User: The target is the GCN5 N-acetyltransferase from Pseudomonas.

Target sequence: MASVQLPTSLDTARLRLVRPDLELAPRLAEALNASYGLHQDFLSWSKPHWSTGDTRDSLRRALEDFPQPVGEKKFFLLLRAETEPLVGCVGLKPRSGDEGGFDLGYWVRQGHARQGLMKEALAALIGQLAGQPLGLTTSSANIASQRLAQAVGFQCIQTITAARRSATFGICDTLVYQRPAL

Starting minibinder sequence: MSKAERFAAHLEDLVEYFSDDDDPEEVRIDFEFLMAFFALIESDEEIAEVLSYVSEESLERMIFVYEKRASDERSLTIYGLLRAALRRKRQ

Here is the predicted structure of the unmutated complex.
Amino acid sequence: MASVQLPTSLDTARLRLVRPDLELAPRLAEALNASYGLHQDFLSWSKPHWSTGDTRDSLRRALEDFPQPVGEKKFFLLLRAETEPLVGCVGLKPRSGDEGGFDLGYWVRQGHARQGLMKEALAALIGQLAGQPLGLTTSSANIASQRLAQAVGFQCIQTITAARRSATFGICDTLVYQRPAL
Amino acid sequence: MSKAERFAAHLEDLVEYFSDDDDPEEVRIDFEFLMAFFALIESDEEIAEVLSYVSEESLERMIFVYEKRASDERSLTIYGLLRAALRRKRQ
């Protein structure tokens, strides 16, 4: 079957979801630099400081990946406000195999998780992915991510004893979530 | 950020995904996730410290959930800690 069509952009009540663009580099740096406290426990790529050059390089890679059949499809969350600050990201990694679908990854800007912005974004993107099975994984200690996954229709189907370690929570397991195609 | 402050940031993140309405099923779900979160903290003393960094608004939201659902010894203990933390914020 043909690949799924993804929108150029997607508007929700409070957000505009956009594909990678090098012009986002300063706003991406601001969002990541504001978020290390929240991100350090569960996002292995997180670091205390991002230069605009660092985020430009990340965006270049995301641009290169987006058109490739197996490349990750990142959408950035811009808050619909005068300055359109960047408040998060959702990545759709195509799954291999005959069933198709995507594995989701996401992060929210610390201080901008308020009022369920990531829930709003995920609900809208999932609506664009009708007929696609979806997966995600998260830490057994990342209770917020588990609540969000449940809220958008995912179910935990497997626990993998292993291992990641976080500064706050110590050793934890990987939880595997799926949302079947509808 | 101290360990307690990081716990508080993650708790604030969780509370932001709670339902805005009073649907009993959503409140039940929110309660279960809060119990799972507090199970990650080793002691009541540490929970009290974490709650000292949590906003009054988030404490009020959690208290609402516990008022509806707390019934066993553990949940009633946590409910007491939440109420004590809110009283300290209001003094």
């Amino acid at each position: 079957m043909a690949s799924v069509q993804l929108p150029t952009s997607l508007d929700t009540a409070r957000l505009r979801l956009v594909r990678p663009d090098l012009e986002l580099a300063p706003r991406l740096a601001e969002a990541l630099n504001a978020s290390y406290g929240l991100h350090q426990d569960f996002l292995s790529w997180s670091k205390p400081h991002w230069s605009t050059g660092d985020t430009r390089d990340s965006l270049r890679r995301a641009l290169e990946d987006f058109p490739q059949p197996v490349g990750e499809k990142k959408f950035f969350l811009l808050l619909r406000a005068e300055t359109e600050p960047l408040v998060g990201c959702v990545g759709l990694k195509p799954r291999s195999g005959d069933e198709g679908g995507f594995d989701l990854g996401y992060w929210v800007r610390q201080g901008h998780a308020r009022q369920g912005l990531m829930k709003e974004a995920l609900a809208a993107l999932i609506g664009q992915l009708a007929g696609q099975p979806l997966g995600l994984t998260t830490s057994s200690a990342n209770i917020a991510s588990q609540r969000l996954a449940q809220a958008v229709g995912f179910q935990c189907i497997q626990t993998i004893t292993a291992a990641r370690r976080s500064a706050t929570f110590g050793i934890c397991d990987t939880l595997v979530y799926q949302r079947p195609a509808l | 950020m101290s360990k307690a402050e990081r716990f508080a940031a993650h708790l604030e993140d969780l509370v932001e995904y709670f339902s805005d309405d009073d649907d009993p099923e959503e409140v039940r779900i929110d309660f279960e996730f809060l119990m799972a979160f507090f199970a990650l903290i080793e002691s009541d003393e540490e929970i009290a410290e974490v709650l000292s960094y949590v906003s009054e608004e988030s404490l009020e939201r959690m208290i609402f959930v516990y008022e509806k659902r707390a019934s066993d010894e553990r949940s009633l203990t946590i409910y007491g800690l939440l109420r004590a933390a809110l009283r300290r914020k209001r003094q």

Reply: All structures here are computed rather than measured, so every effect on binding is a prediction.

User: What does Ile29Lys do in the binder's second helix?

Reply: Predicted affinity is about the same, so the starting design remains the current lead. Isoleucine rests against the target's Arg147 and Gln150, while lysine keeps only Gln150. That particular contact with Arg147 appears dispensable.

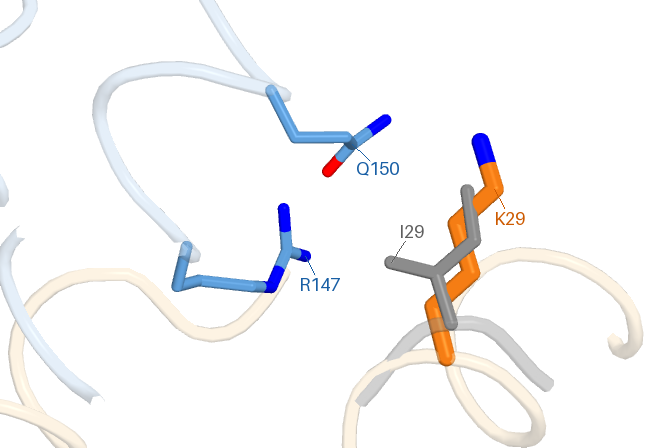
Ile29Lys beside Arg147 and Gln150, with the old side chain gray, the new one orange and target residues blue. In every panel, a dashed line is a polar contact in that particular model; the description keeps to bonds found in a majority of the models.

User: And Arg6Thr, in the first helix?

Reply: Predicted binding holds steady, and the mutation is not kept. Threonine still touches the target's Thr168 but lacks arginine's hydrogen bond to it, suggesting that the bond adds little.

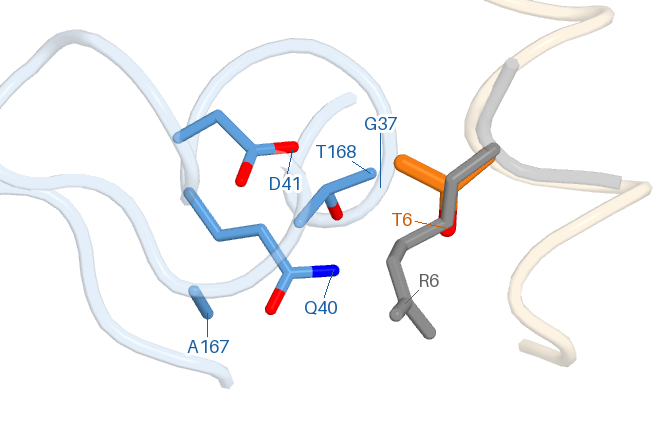
Arg6Thr near target residues Gln40, Asp41 and Thr168.

User: What about His10Ile, a turn further along?

Reply: It is predicted to diminish binding sharply. Histidine fits among the target's Leu38, Asp41, Phe42 and Phe169 and hydrogen-bonds to Asp41. Isoleucine retains only the phenylalanines, and a new salt bridge from binder Arg6 to Asp41 does not compensate. The site seems to need both packing and a polar partner, and His10 stays.

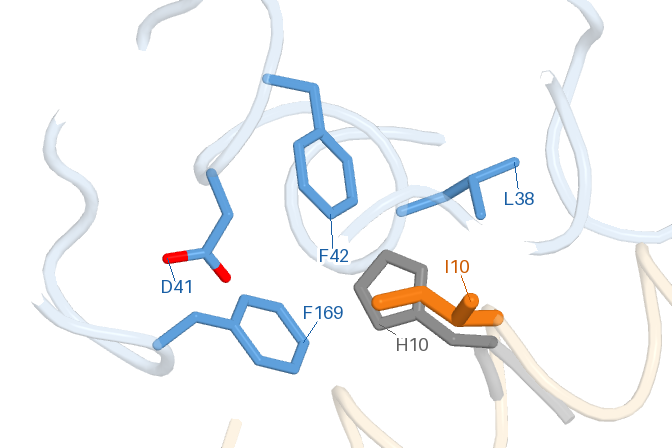
His10Ile with target residues Leu38, Asp41, Phe42 and Phe169.

User: How does Leu14Ala/Asp30Leu fare, across the first and second helices?

Reply: The modelled interface deteriorates badly, and the pair is dropped. Alanine cannot reach the target's Ile143, Ala144 and Arg147 as Leu14 does, and replacing Asp30 removes a salt bridge to Arg147. Either loss could be responsible, since the two come together.

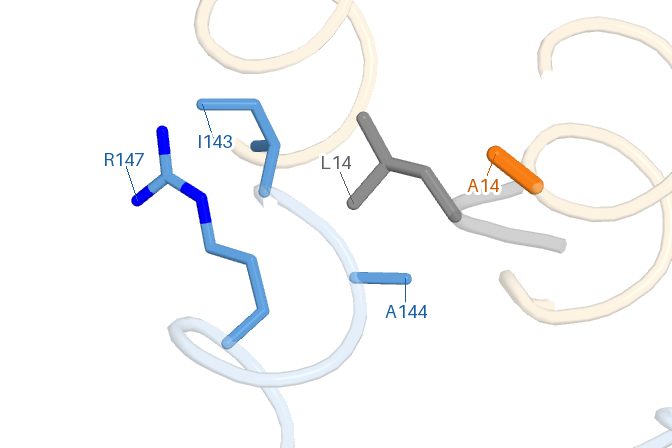
Leu14Ala facing target residues Ile143, Ala144 and Arg147.

User: What happens with Glu16Asp in the first helix?

Reply: Predicted affinity is higher, and this becomes the current lead. Glutamate forms a salt bridge with the target's Arg114 and a hydrogen bond to the Gln115 backbone. Aspartate gives up the bridge but bonds to the backbone of both Gln115 and Gly116. Binder Glu57 also loses its bridge to Arg114, so a close fit to this loop's backbone may matter more than charge pairing.

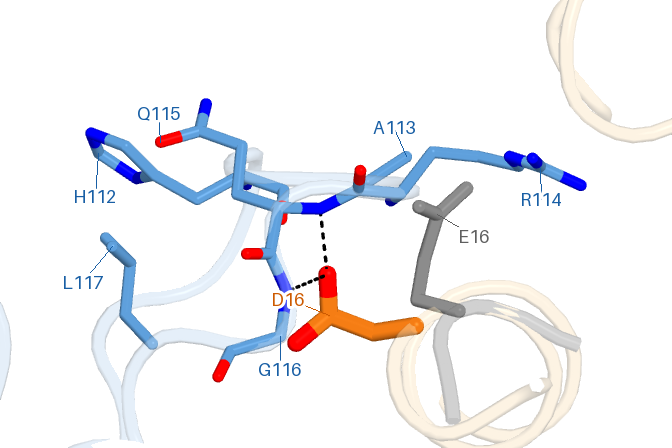
Glu16Asp alongside target residues Ala113, Arg114, Gln115 and Gly116.

User: And Glu12Arg, on the same helix?

Reply: This is a predicted loss, so Glu12 stays. Glutamate has no lasting target contact, and arginine only grazes the target's Gly111. Meanwhile, binder Asp16 loses a hydrogen bond to target Gly116, and binder Met1 and Arg6 leave target Gly37 and Gln40. The cost may therefore be indirect.

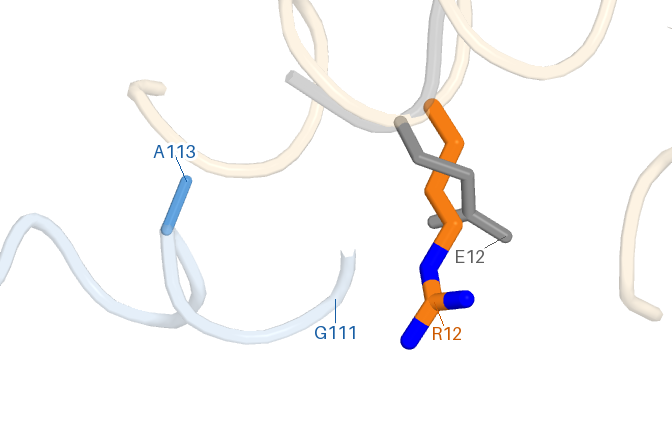
Glu12Arg near target residues Gly111 and Ala113.

User: What does Phe7Met do, early in that helix?

Reply: It is predicted to boost binding and joins the current lead. Both side chains lie against the target's Thr168 and Phe169, so the contacts do not explain the gain. Flexible methionine may simply settle there more easily than a rigid ring.

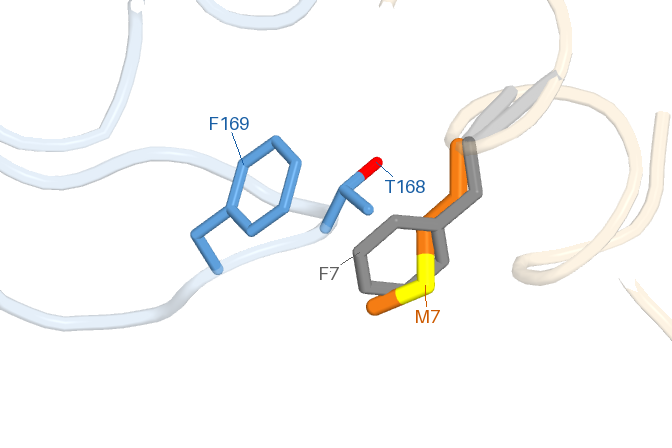
Phe7Met against target residues Thr168 and Phe169.

User: How about Arg6His/Arg61Asp, in the first and fourth helices?

Reply: Together they are predicted to destabilize the complex, and neither is kept. His6 trades arginine's hydrogen bond with target Thr168 for one to the backbone of target Gly37, which binder Met1 no longer touches. Asp61 forms a salt bridge with target Arg114, which Arg61 merely brushes. Attractive new contacts need not add up to a gain, and neither mutation can be singled out.

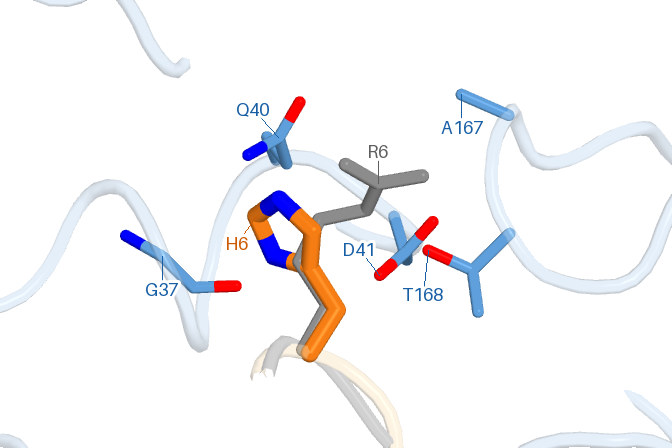
Arg6His among target residues Gly37, Gln40 and Thr168.

User: What comes of Asp13Leu/Phe18Met, in the first helix and the following loop?

Reply: The modelled interface improves, and both enter the current lead. Leu13 keeps aspartate's contacts with the target's Leu38 and Ala144 and adds Val108 and Ala113, a nonpolar patch that plausibly prefers an uncharged partner. Phe18 only skims target Arg147, whereas Met18 hydrogen-bonds through its backbone to target Lys119. Either mutation, or both, could supply the gain.

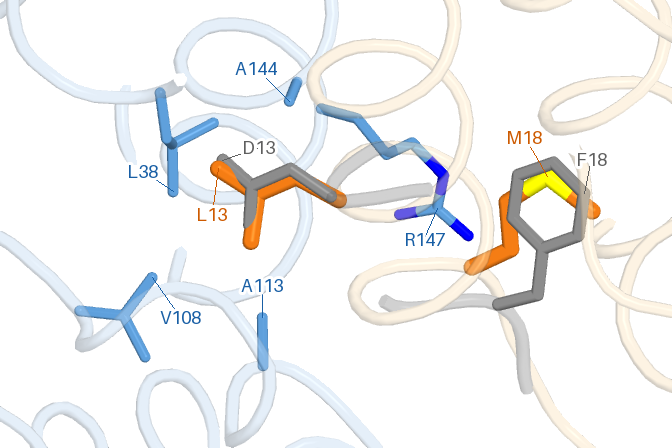
Asp13Leu/Phe18Met with target residues Leu38, Val108, Ala113, Ala144 and Arg147.

User: And Leu13Phe/Phe33Gln, in the first and second helices?

Reply: Predicted affinity is far lower, so the current lead stands. Phe13 meets the same residues as leucine, while Gln33 keeps the target's Ile143 and Arg147 but loses Gln146. Binder Leu14 also slips off Arg147. Crowding at position 13 and lost aromatic packing at 33 are both plausible, and this trial cannot separate them.

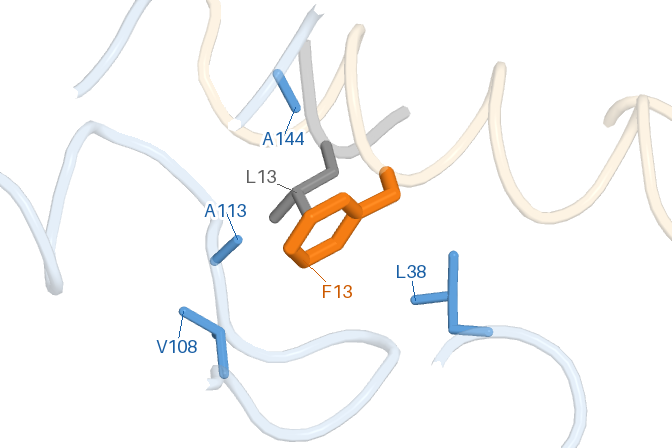
Leu13Phe amid target residues Leu38, Val108, Ala113 and Ala144.

User: What about Val54Gln, in a binder loop?

Reply: Predicted binding is essentially unchanged. Neither residue makes lasting contact with the target, which fits a neutral result, and Val54 stays.

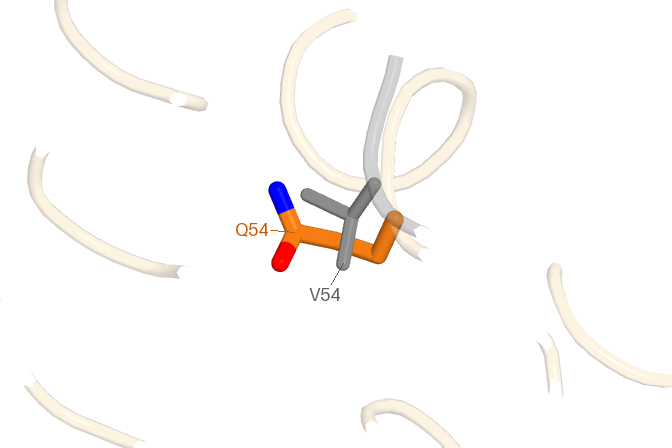
Val54Gln, with no target residue close enough to be drawn.

User: What does Leu14Trp do in the first helix?

Reply: It brings a large predicted loss and is discarded. Tryptophan touches the target's Ile143, Ala144 and Arg147 just as leucine does, so those contacts alone give no explanation. Its bulky ring may fit poorly against this target helix.

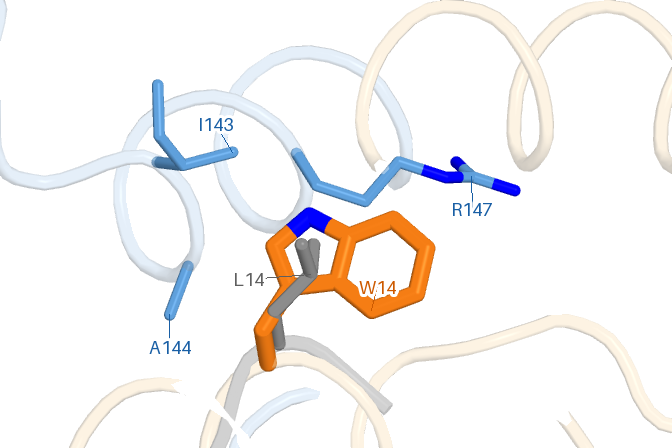
Leu14Trp facing target residues Ile143, Ala144 and Arg147.

User: How does Val27Thr/Glu57Asp fare, in the second and fourth helices?

Reply: The pair is predicted to be neutral and is not carried forward. Position 27 has no stable target contact either way. In the current lead, Glu57 again forms a salt bridge with target Arg114, which the shorter aspartate loses, apparently at little cost.

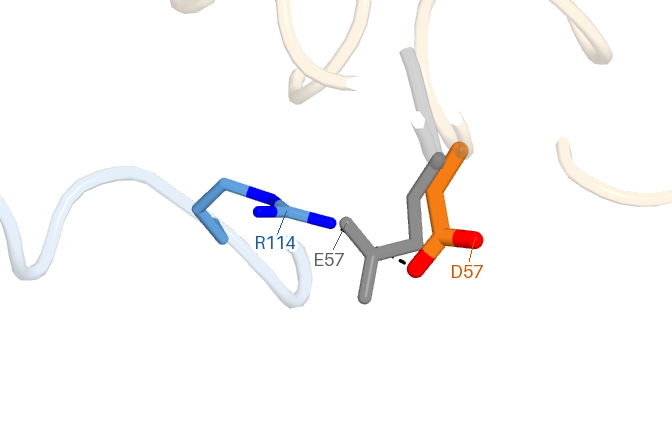
Glu57Asp near the target's Arg114.

User: And Leu13Ile, in the first helix?

Reply: Predicted affinity stays level, so Leu13 remains. Isoleucine loses the target's Val108 but keeps Leu38, Ala113 and Ala144. A nonpolar side chain of this size seems sufficient even without reaching Val108.

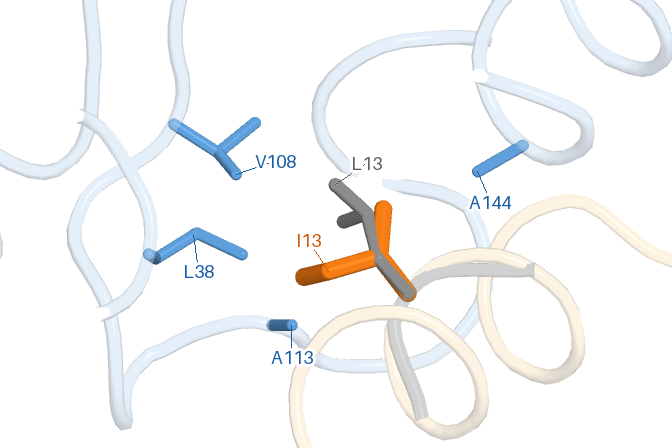
Leu13Ile amid target residues Leu38, Val108, Ala113 and Ala144.

User: What happens with Arg6Ile, near the start of that helix?

Reply: There is no clear predicted gain or loss, and Arg6 stays. Isoleucine rests on the target's Thr168, without arginine's hydrogen bond to it or contact with target Gln40. As with threonine, those interactions look optional.

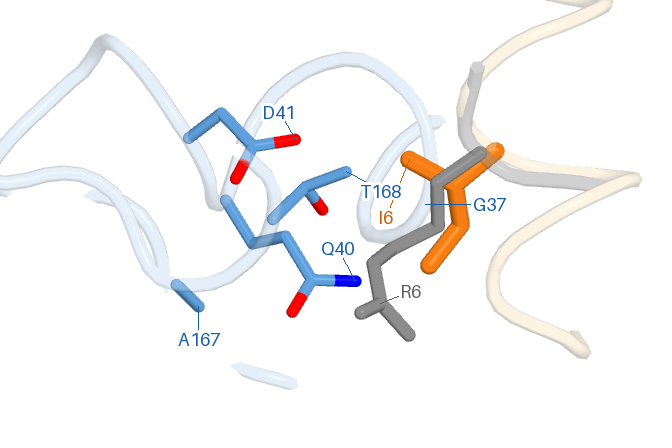
Arg6Ile near target residues Gly37, Gln40 and Thr168.

User: Which design is best overall?

Reply: The current lead, carrying Phe7Met/Asp13Leu/Glu16Asp/Phe18Met, whose predicted affinity is far higher than the starting design's.

Its sequence is: MSKAERMAAHLELLVDYMSDDDDPEEVRIDFEFLMAFFALIESDEEIAEVLSYVSEESLERMIFVYEKRASDERSLTIYGLLRAALRRKRQ

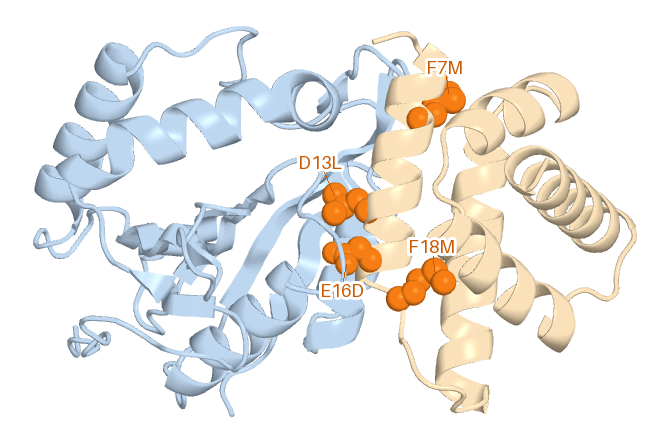
The final complex, with the target pale blue, the binder pale orange and side chains that differ from the start as orange spheres.

User: What does this target want from a binder?

Reply: The predictions favor an interface carried by the binder's first helix. It offers histidine at 10 for the target's Asp41 and nearby nonpolar residues, leucine at 14 for target Ile143, Ala144 and Arg147, and aspartate at 16 for the target backbone around Gln115 and Gly116. Methionine is preferred to phenylalanine at 7. Leucine or isoleucine suits 13 alongside methionine at 18, though their separate contributions are unknown.

In the models, binder Tyr17 covers target Met118, Ala144 and Leu148. The second helix supplies Glu26 and Asp30 to pair with target Arg147, and Phe33, Phe37 and Leu40 to surround target Ile143. None of these is varied alone, so their roles are inferred.

Binder positions 6, 29 and 57 appear more tolerant, and salt bridges to target Arg114 seem to offer little. The predictions argue against isoleucine at 10, arginine at 12 and a side chain as bulky as tryptophan at 14, as well as the pairs Leu14Ala/Asp30Leu, Leu13Phe/Phe33Gln and Arg6His/Arg61Asp.